Tuning a helical minibinder against a DUF1828 protein

A tryptophan offers its broad ring from a strand of the target, a DUF1828 domain-containing protein from Oscillatoriales, at a site that otherwise mixes hydrophobic patches with many acidic side chains. All structures and binding effects here are computational estimates that experiments would have to verify.

Target sequence: MSSNPRFEIKLKERNLENIAPPPDDPLGELSDFELGIRKFCYEYDRQVSVRVSHEEYLVFLDPDICLIIEDDLPKLIAEIEKGQAIELKFAESCWIIIKLVPNGNGIKCYLREFGYSTDEKLVFLNKQQVLDELRGFLIELMDMAVNLGYIRLEDKNDFIKPAFSDSRVLV

Starting binder sequence: SRLAKDASKVIFLSQSFMRRNGVTDEDFKKEITKDTIEEMKKYFEKYGDSDEDDSDIVILIFLKMREKIIEYIEENQ

Folding the sequences together gives this model.
């Protein structure tokens, strides 16, 4: 297998059909952007492979990844950059929580079931590799959502900004 | 509001689960929406607004809705 543990997150093959009505906003609480992201994830629905070292989790773009985006994925990325711990939670697919705890140039990655767990696994990851992977995935999804007409380019640019607000920006 | 935003997430999770399981009954979908709001209200009444991570609340209430949806599926197969 790999001599260097990696964190990977990849879109997989598209699901075959979506026969139910698209997501709505029955409580009237969603912005156009939020509803657009839900519609994108619903209509573009794919499995997503999340790999930590030799462990692979297959989750769904709708709703697992969509909820992570709504819980402000760009801000979570910014927190990792600042050395703050974050959690990725996959409620529907596998009840897995991936906890990422930055420590210098590395990340302690804890894998456990949601709720309580007797089987917590610890993997040591490279911080920059995790950031690169999360940023790349965020951009890939947001660009798709813009290109397919679900969200506006201006709204995407505002949304992703915290993930790239490193003071070392070389524009 | 925070209650409405969290309830919206539970409804979203529930709708996705119902779709994957072929549940198309619109009256039942409305029932899940109402039950979600009720459970969210009960939670905030009991525990107040002291949660550091609202995603745990959303997931816990979704699991209750998921159980109701599974029961519906089993009763209507």

The 77-residue binder lays helix 1 across the target's Arg38, Asp62, Pro63 and Leu67, while helix 3 meets the target's Lys89 and that tryptophan, Trp95. Each variant changes binder residues in the current lead, initially the starting design, and is compared with it.

1. Phe12Leu and Leu63Ile alter hydrophobic contacts: Phe12 in helix 1 rests on the target's Arg38, Pro63 and Cys66, and Leu63 in helix 3 on its Trp95. Predicted affinity rises, and this variant becomes the current lead. Leu12 keeps those partners and adds target Leu67, while Ile63 stays on Trp95. Flexible leucine may fit the patch better than a flat ring, though either change could be responsible.

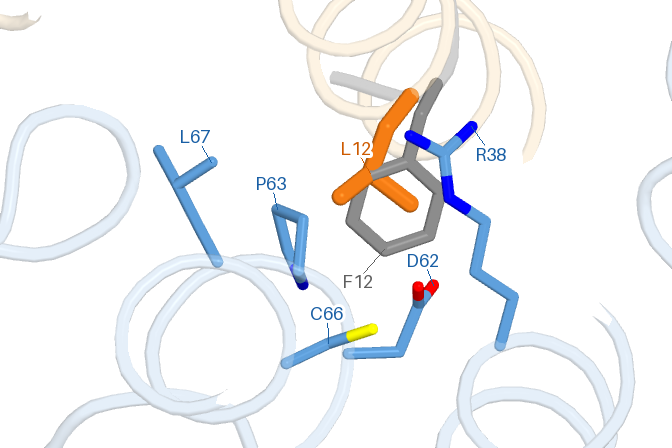
Phe12Leu beside target Arg38, Pro63, Cys66 and Leu67, with the old side chain gray, the new one orange and target residues blue. These views use one predicted model apiece and draw its polar contacts as dashes; the discussion ignores those that don't recur across predictions.

2. Ser16Gly, Arg20Pro and Arg66Gln come next. Ser16 hydrogen-bonds to target Asp62, Arg20 forms a salt bridge with target Asp45, and Arg66 lies against target Trp95. By the model, the variant is far less likely to bind, and it is dropped. No reliable bound arrangement emerges. Glycine and proline both destabilize helices, so helix 1 may lose its shape along with its polar contacts.

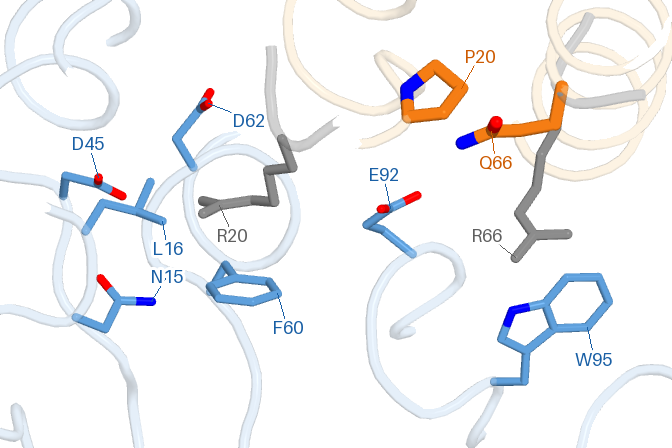
Arg20Pro and Arg66Gln, laid onto the earlier design's pose, near target Asp45, Phe60, Asp62 and Trp95.

3. This variant combines Ala7Asp, Ser8Pro and Ile59Met. Ala7 grazes target Leu27, Ser8 hydrogen-bonds to target Arg38, and Ile59 sits on target Lys89, Ala91 and Phe114. Predicted affinity falls sharply, so the current lead stays. The binder shifts: Asp7 approaches the target's acidic Glu29, Pro8 keeps only the backbone bond to Arg38, and Met59 leaves Lys89. Charge repulsion and a proline-strained helix are plausible causes.

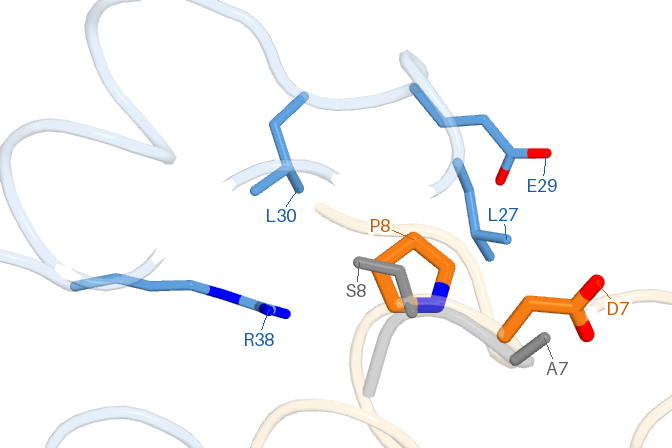
Ser8Pro and Ala7Asp with target Leu27, Glu29, Leu30 and Arg38.

4. Gln15Tyr and Ile63Phe introduce rings where Gln15 brushes target Pro23 and Asp24 and Ile63 leans on target Trp95. The variant is expected to be a much weaker binder and is set aside. Tyr15 settles on Pro23, but Phe63 misses Trp95 and only skims target Ala91. Losing the tryptophan contact in this model may be the cost.

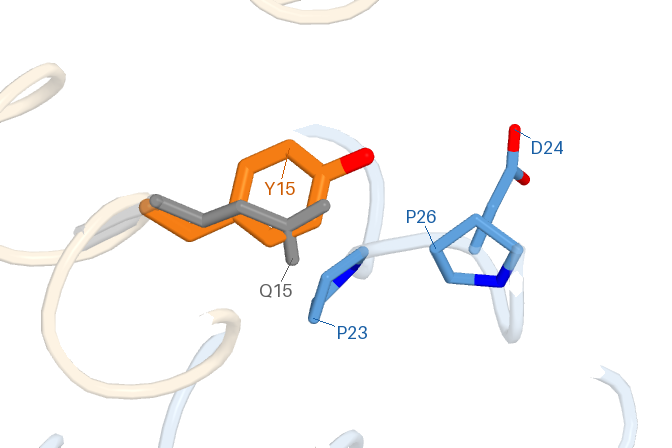
Gln15Tyr near target Pro23, Asp24 and Pro26.

5. Gln15Tyr returns with Lys5Arg and Thr33Ile. Lys5 pairs with target Glu34 and bonds to the backbone of target Glu29; Gln15 and helix 2's Thr33 make only glancing contacts, the latter with target Leu27. The combination is expected to enhance affinity and becomes the current lead. Arg5 retains the salt bridge, Tyr15 touches the target lightly, and Ile33 nestles against target Pro26. That new hydrophobic contact may explain the gain, although it is not tested alone.

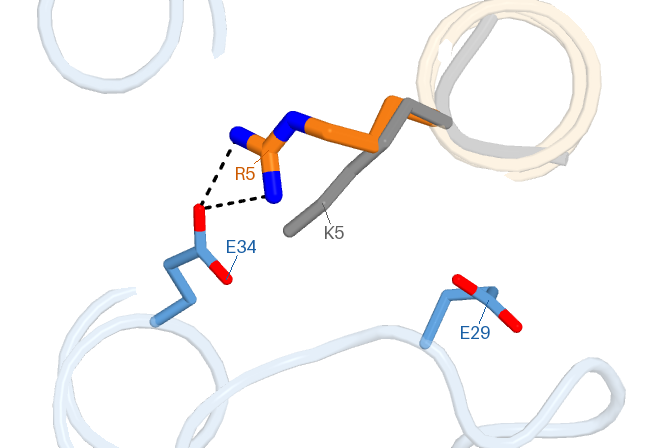
Lys5Arg with target Glu29 and Glu34.

6. Leu12Phe restores the original ring on the target's Pro63 patch, while Arg19Ser removes salt bridges to target Asp45 and Asp62 and contacts with target Tyr42. The variant ranks far worse and is discarded. Phe12 keeps leucine's partners, but Ser19 bonds only to the backbone of target Ala20. Losing a long, positive side chain beside these acids probably accounts for much of the drop.

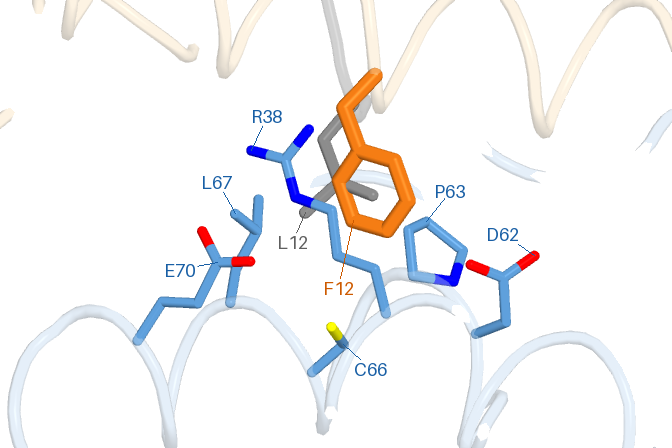
Leu12Phe among target Arg38, Pro63, Cys66 and Leu67.

7. Leu12Tyr, Ser16Asn and Asp27Glu follow. Leu12 covers the same patch, Ser16 bonds to target Asp62, and Asp27 in helix 2 has no lasting target contact. Predicted affinity falls, leaving the current lead in place. Tyr12 and Asn16 both hydrogen-bond to Asp62, and Glu27 stays unengaged. However, binder Ser8 and Arg19 lose backbone-mediated bonds to the target, suggesting that the larger residues nudge helix 1 out of position.

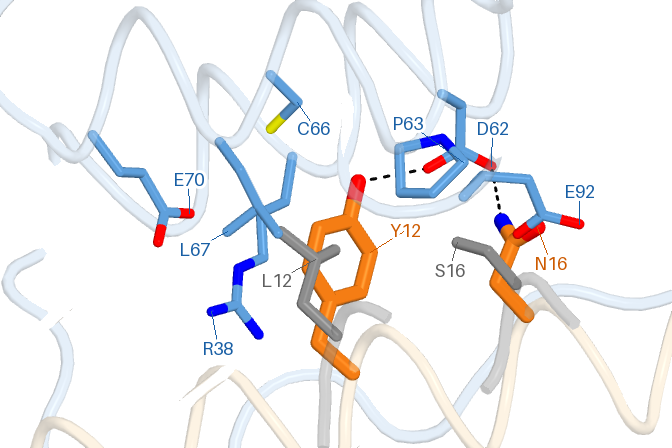
Leu12Tyr and Ser16Asn around target Arg38, Asp62, Pro63 and Leu67.

8. Ala7Asn, Tyr15Phe and Ser16Asp all lie in helix 1. Ala7 grazes target Leu27, Tyr15 skims target Asp24 and Pro26, and Ser16 sits against target Asp62 and Pro63. The changes are expected to reduce affinity greatly and are not kept. The model cannot place the binder with confidence. Asp16 is the main suspect, since it would set a negative charge against Asp62.

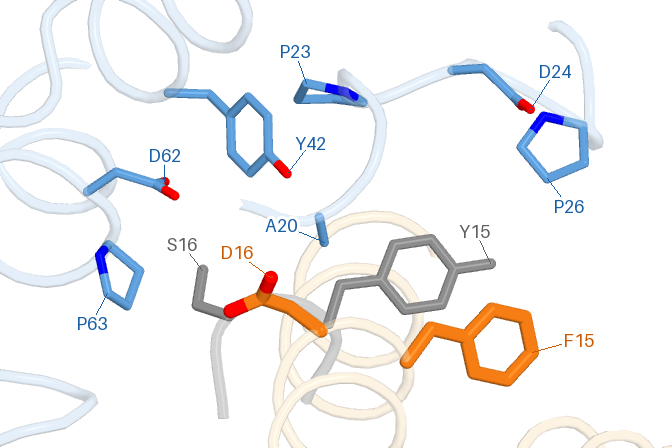
Ser16Asp and Tyr15Phe with target Asp24, Pro26, Asp62 and Pro63.

9. Phe17Gly and Ile63Tyr replace a light contact with target Glu92 and a firmer one with target Trp95, respectively. Binding becomes far less likely by the model, and the current lead stands. Again, no dependable pose appears. Glycine may loosen helix 1, or tyrosine's hydroxyl may suit the hydrophobic surface poorly; these effects cannot be separated.

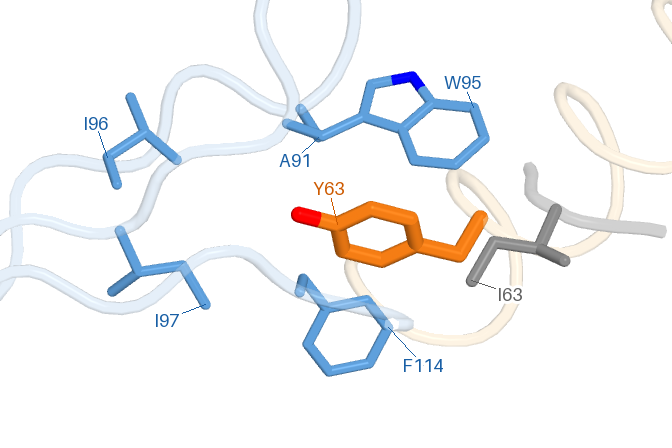
Ile63Tyr near target Ala91, Trp95 and Phe114.

10. Ala4Lys and Asp6Leu accompany another try of Ile63Phe. Ala4 touches target Glu29, Asp6 has no steady partner, and Ile63 rests on target Trp95. This variant is expected to be a stronger binder and becomes the current lead. Lys4 lies against Glu29, Leu6 makes no steady contact, and Phe63 now holds Trp95, unlike in variant 4. A more positive helix 1 may suit the acidic site, and the ring's fit seems to depend on the surrounding sequence.

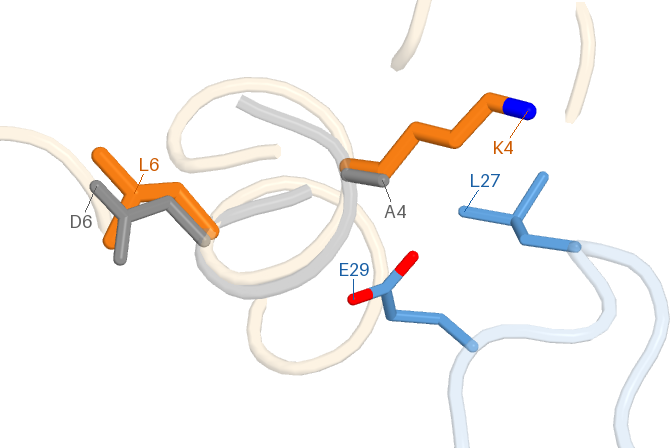
Ala4Lys and Asp6Leu near target Leu27 and Glu29.

11. Here the changes are Ile11Tyr, Leu12Asn and Asp53Ile. Ile11 contacts target Leu27, Leu12 covers the Pro63 patch, and Asp53, in a loop, pairs with target Lys89. The variant ranks worse and is rejected. Tyr11 moves to target Pro26, Ile53 only brushes Lys89, and Asn12 keeps target Arg38 but leaves Pro63, Cys66 and Leu67. Polar asparagine is probably a poor cover for that hydrophobic surface.

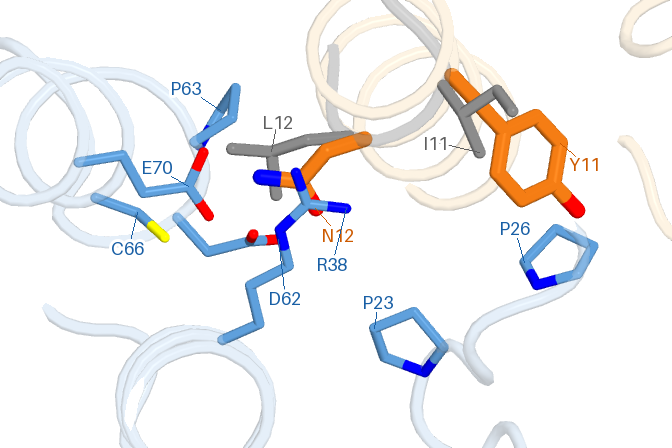
Leu12Asn and Ile11Tyr with target Pro26, Arg38, Pro63 and Cys66.

12. Ala7Tyr, Arg20Phe and Ser55Asp are combined. Ala7 grazes target Leu27, Arg20 engages target Asp45, Phe60 and the Asp62 backbone, and Ser55 hydrogen-bonds to target Lys89. Predicted affinity drops steeply, so none is carried forward. Tyr7 gains packing on Leu27 and Phe20 lies on target Phe60, Pro63 and Glu92, but arginine's polar bonds vanish and Asp55 nears target Asp71. Extra packing apparently cannot offset the poorer charge match.

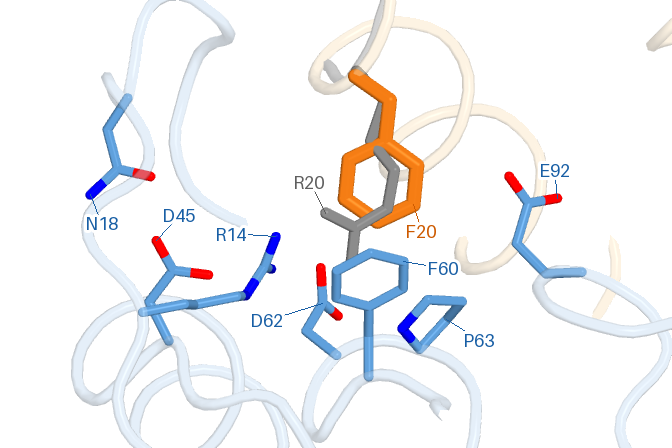
Arg20Phe beside target Asp45, Phe60, Asp62, Pro63 and Glu92.

13. Ala7Pro, Ser8Gly and Ser16Arg replace a faint contact with target Leu27 and hydrogen bonds to target Arg38 and Asp62. A much weaker binder is expected, and the current lead remains. Pro7 rests on Leu27, Gly8 loses its bonds, and Arg16 presses on Asp62 without forming a salt bridge. Binder Arg20 also trades target Asp45 for Glu92. A weakened helix and crowding at position 16 could both contribute.

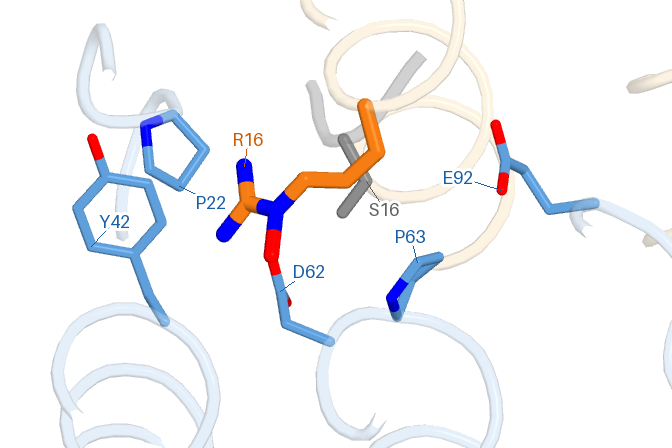
Ser16Arg near target Tyr42, Asp62, Pro63 and Glu92.

14. Tyr43Phe and Asp53Glu are conservative changes. Tyr43 in helix 2 has no stable target contact, while Asp53 pairs with target Lys89 close to target Glu87. Predicted affinity is about the same, and the current lead is retained. Neither new residue holds a target contact. The salt bridge may be worth little because it comes with repulsion from Glu87.

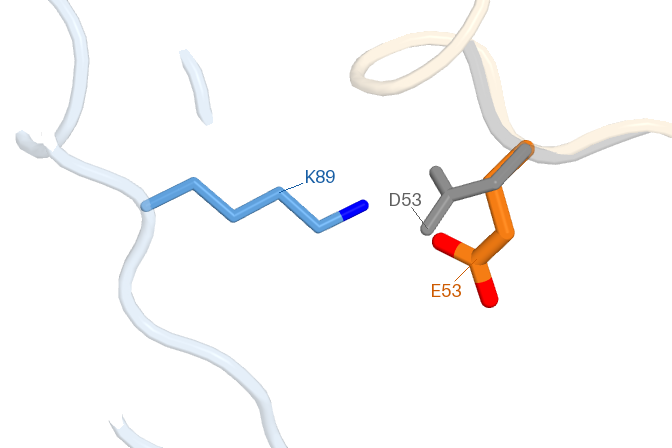
Asp53Glu with target Lys89.

15. Leu12Ala, Ile59Phe and Phe63Asp alter the residues covering the target's Pro63 patch, its Lys89, Ala91 and Phe114 surface, and its Trp95, respectively. The variant ranks far worse and is not adopted. Ala12 and Asp63 hardly reach their partners, and Phe59 loses Phe114. Shedding hydrophobic contact on both helices likely explains the result.

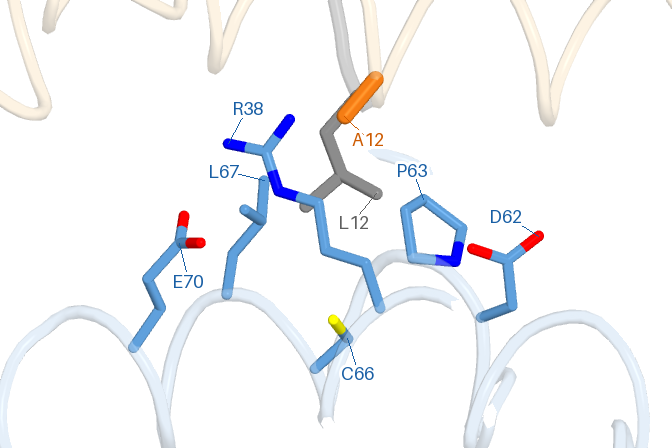
Leu12Ala amid target Arg38, Pro63, Cys66 and Leu67.

The best design overall is variant 10, which ranks far better than the start and has a confidently predicted interface. It carries Ala4Lys, Lys5Arg, Asp6Leu, Phe12Leu, Gln15Tyr, Thr33Ile and Leu63Phe.

Final binder sequence: SRLKRLASKVILLSYSFMRRNGVTDEDFKKEIIKDTIEEMKKYFEKYGDSDEDDSDIVILIFFKMREKIIEYIEENQ

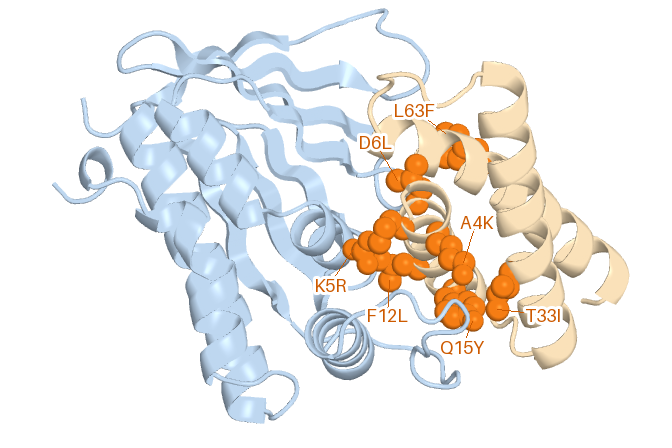
The whole final complex, with the target pale blue, the binder pale orange and side chains that differ from the start as orange spheres.

Because changes came in groups, the lessons are inferences. The predictions favor an intact helix 1 with leucine at binder position 12 on the target's Pro63, Cys66 and Leu67, small serines at 8 and 16 bonding to target Arg38 and Asp62, and arginines at 19 and 20 facing target Asp62 and Asp45. They also favor hydrophobic support: isoleucine at binder position 33 on target Pro26, isoleucine at 59 on target Ala91 and Phe114, and isoleucine or phenylalanine at 63, provided it reaches target Trp95. The salt bridge from binder position 53 looks dispensable. The predictions argue against glycine or proline in helix 1, new acids beside the target's carboxylates, larger residues at binder position 16, and tiny or polar ones at 12 and 63.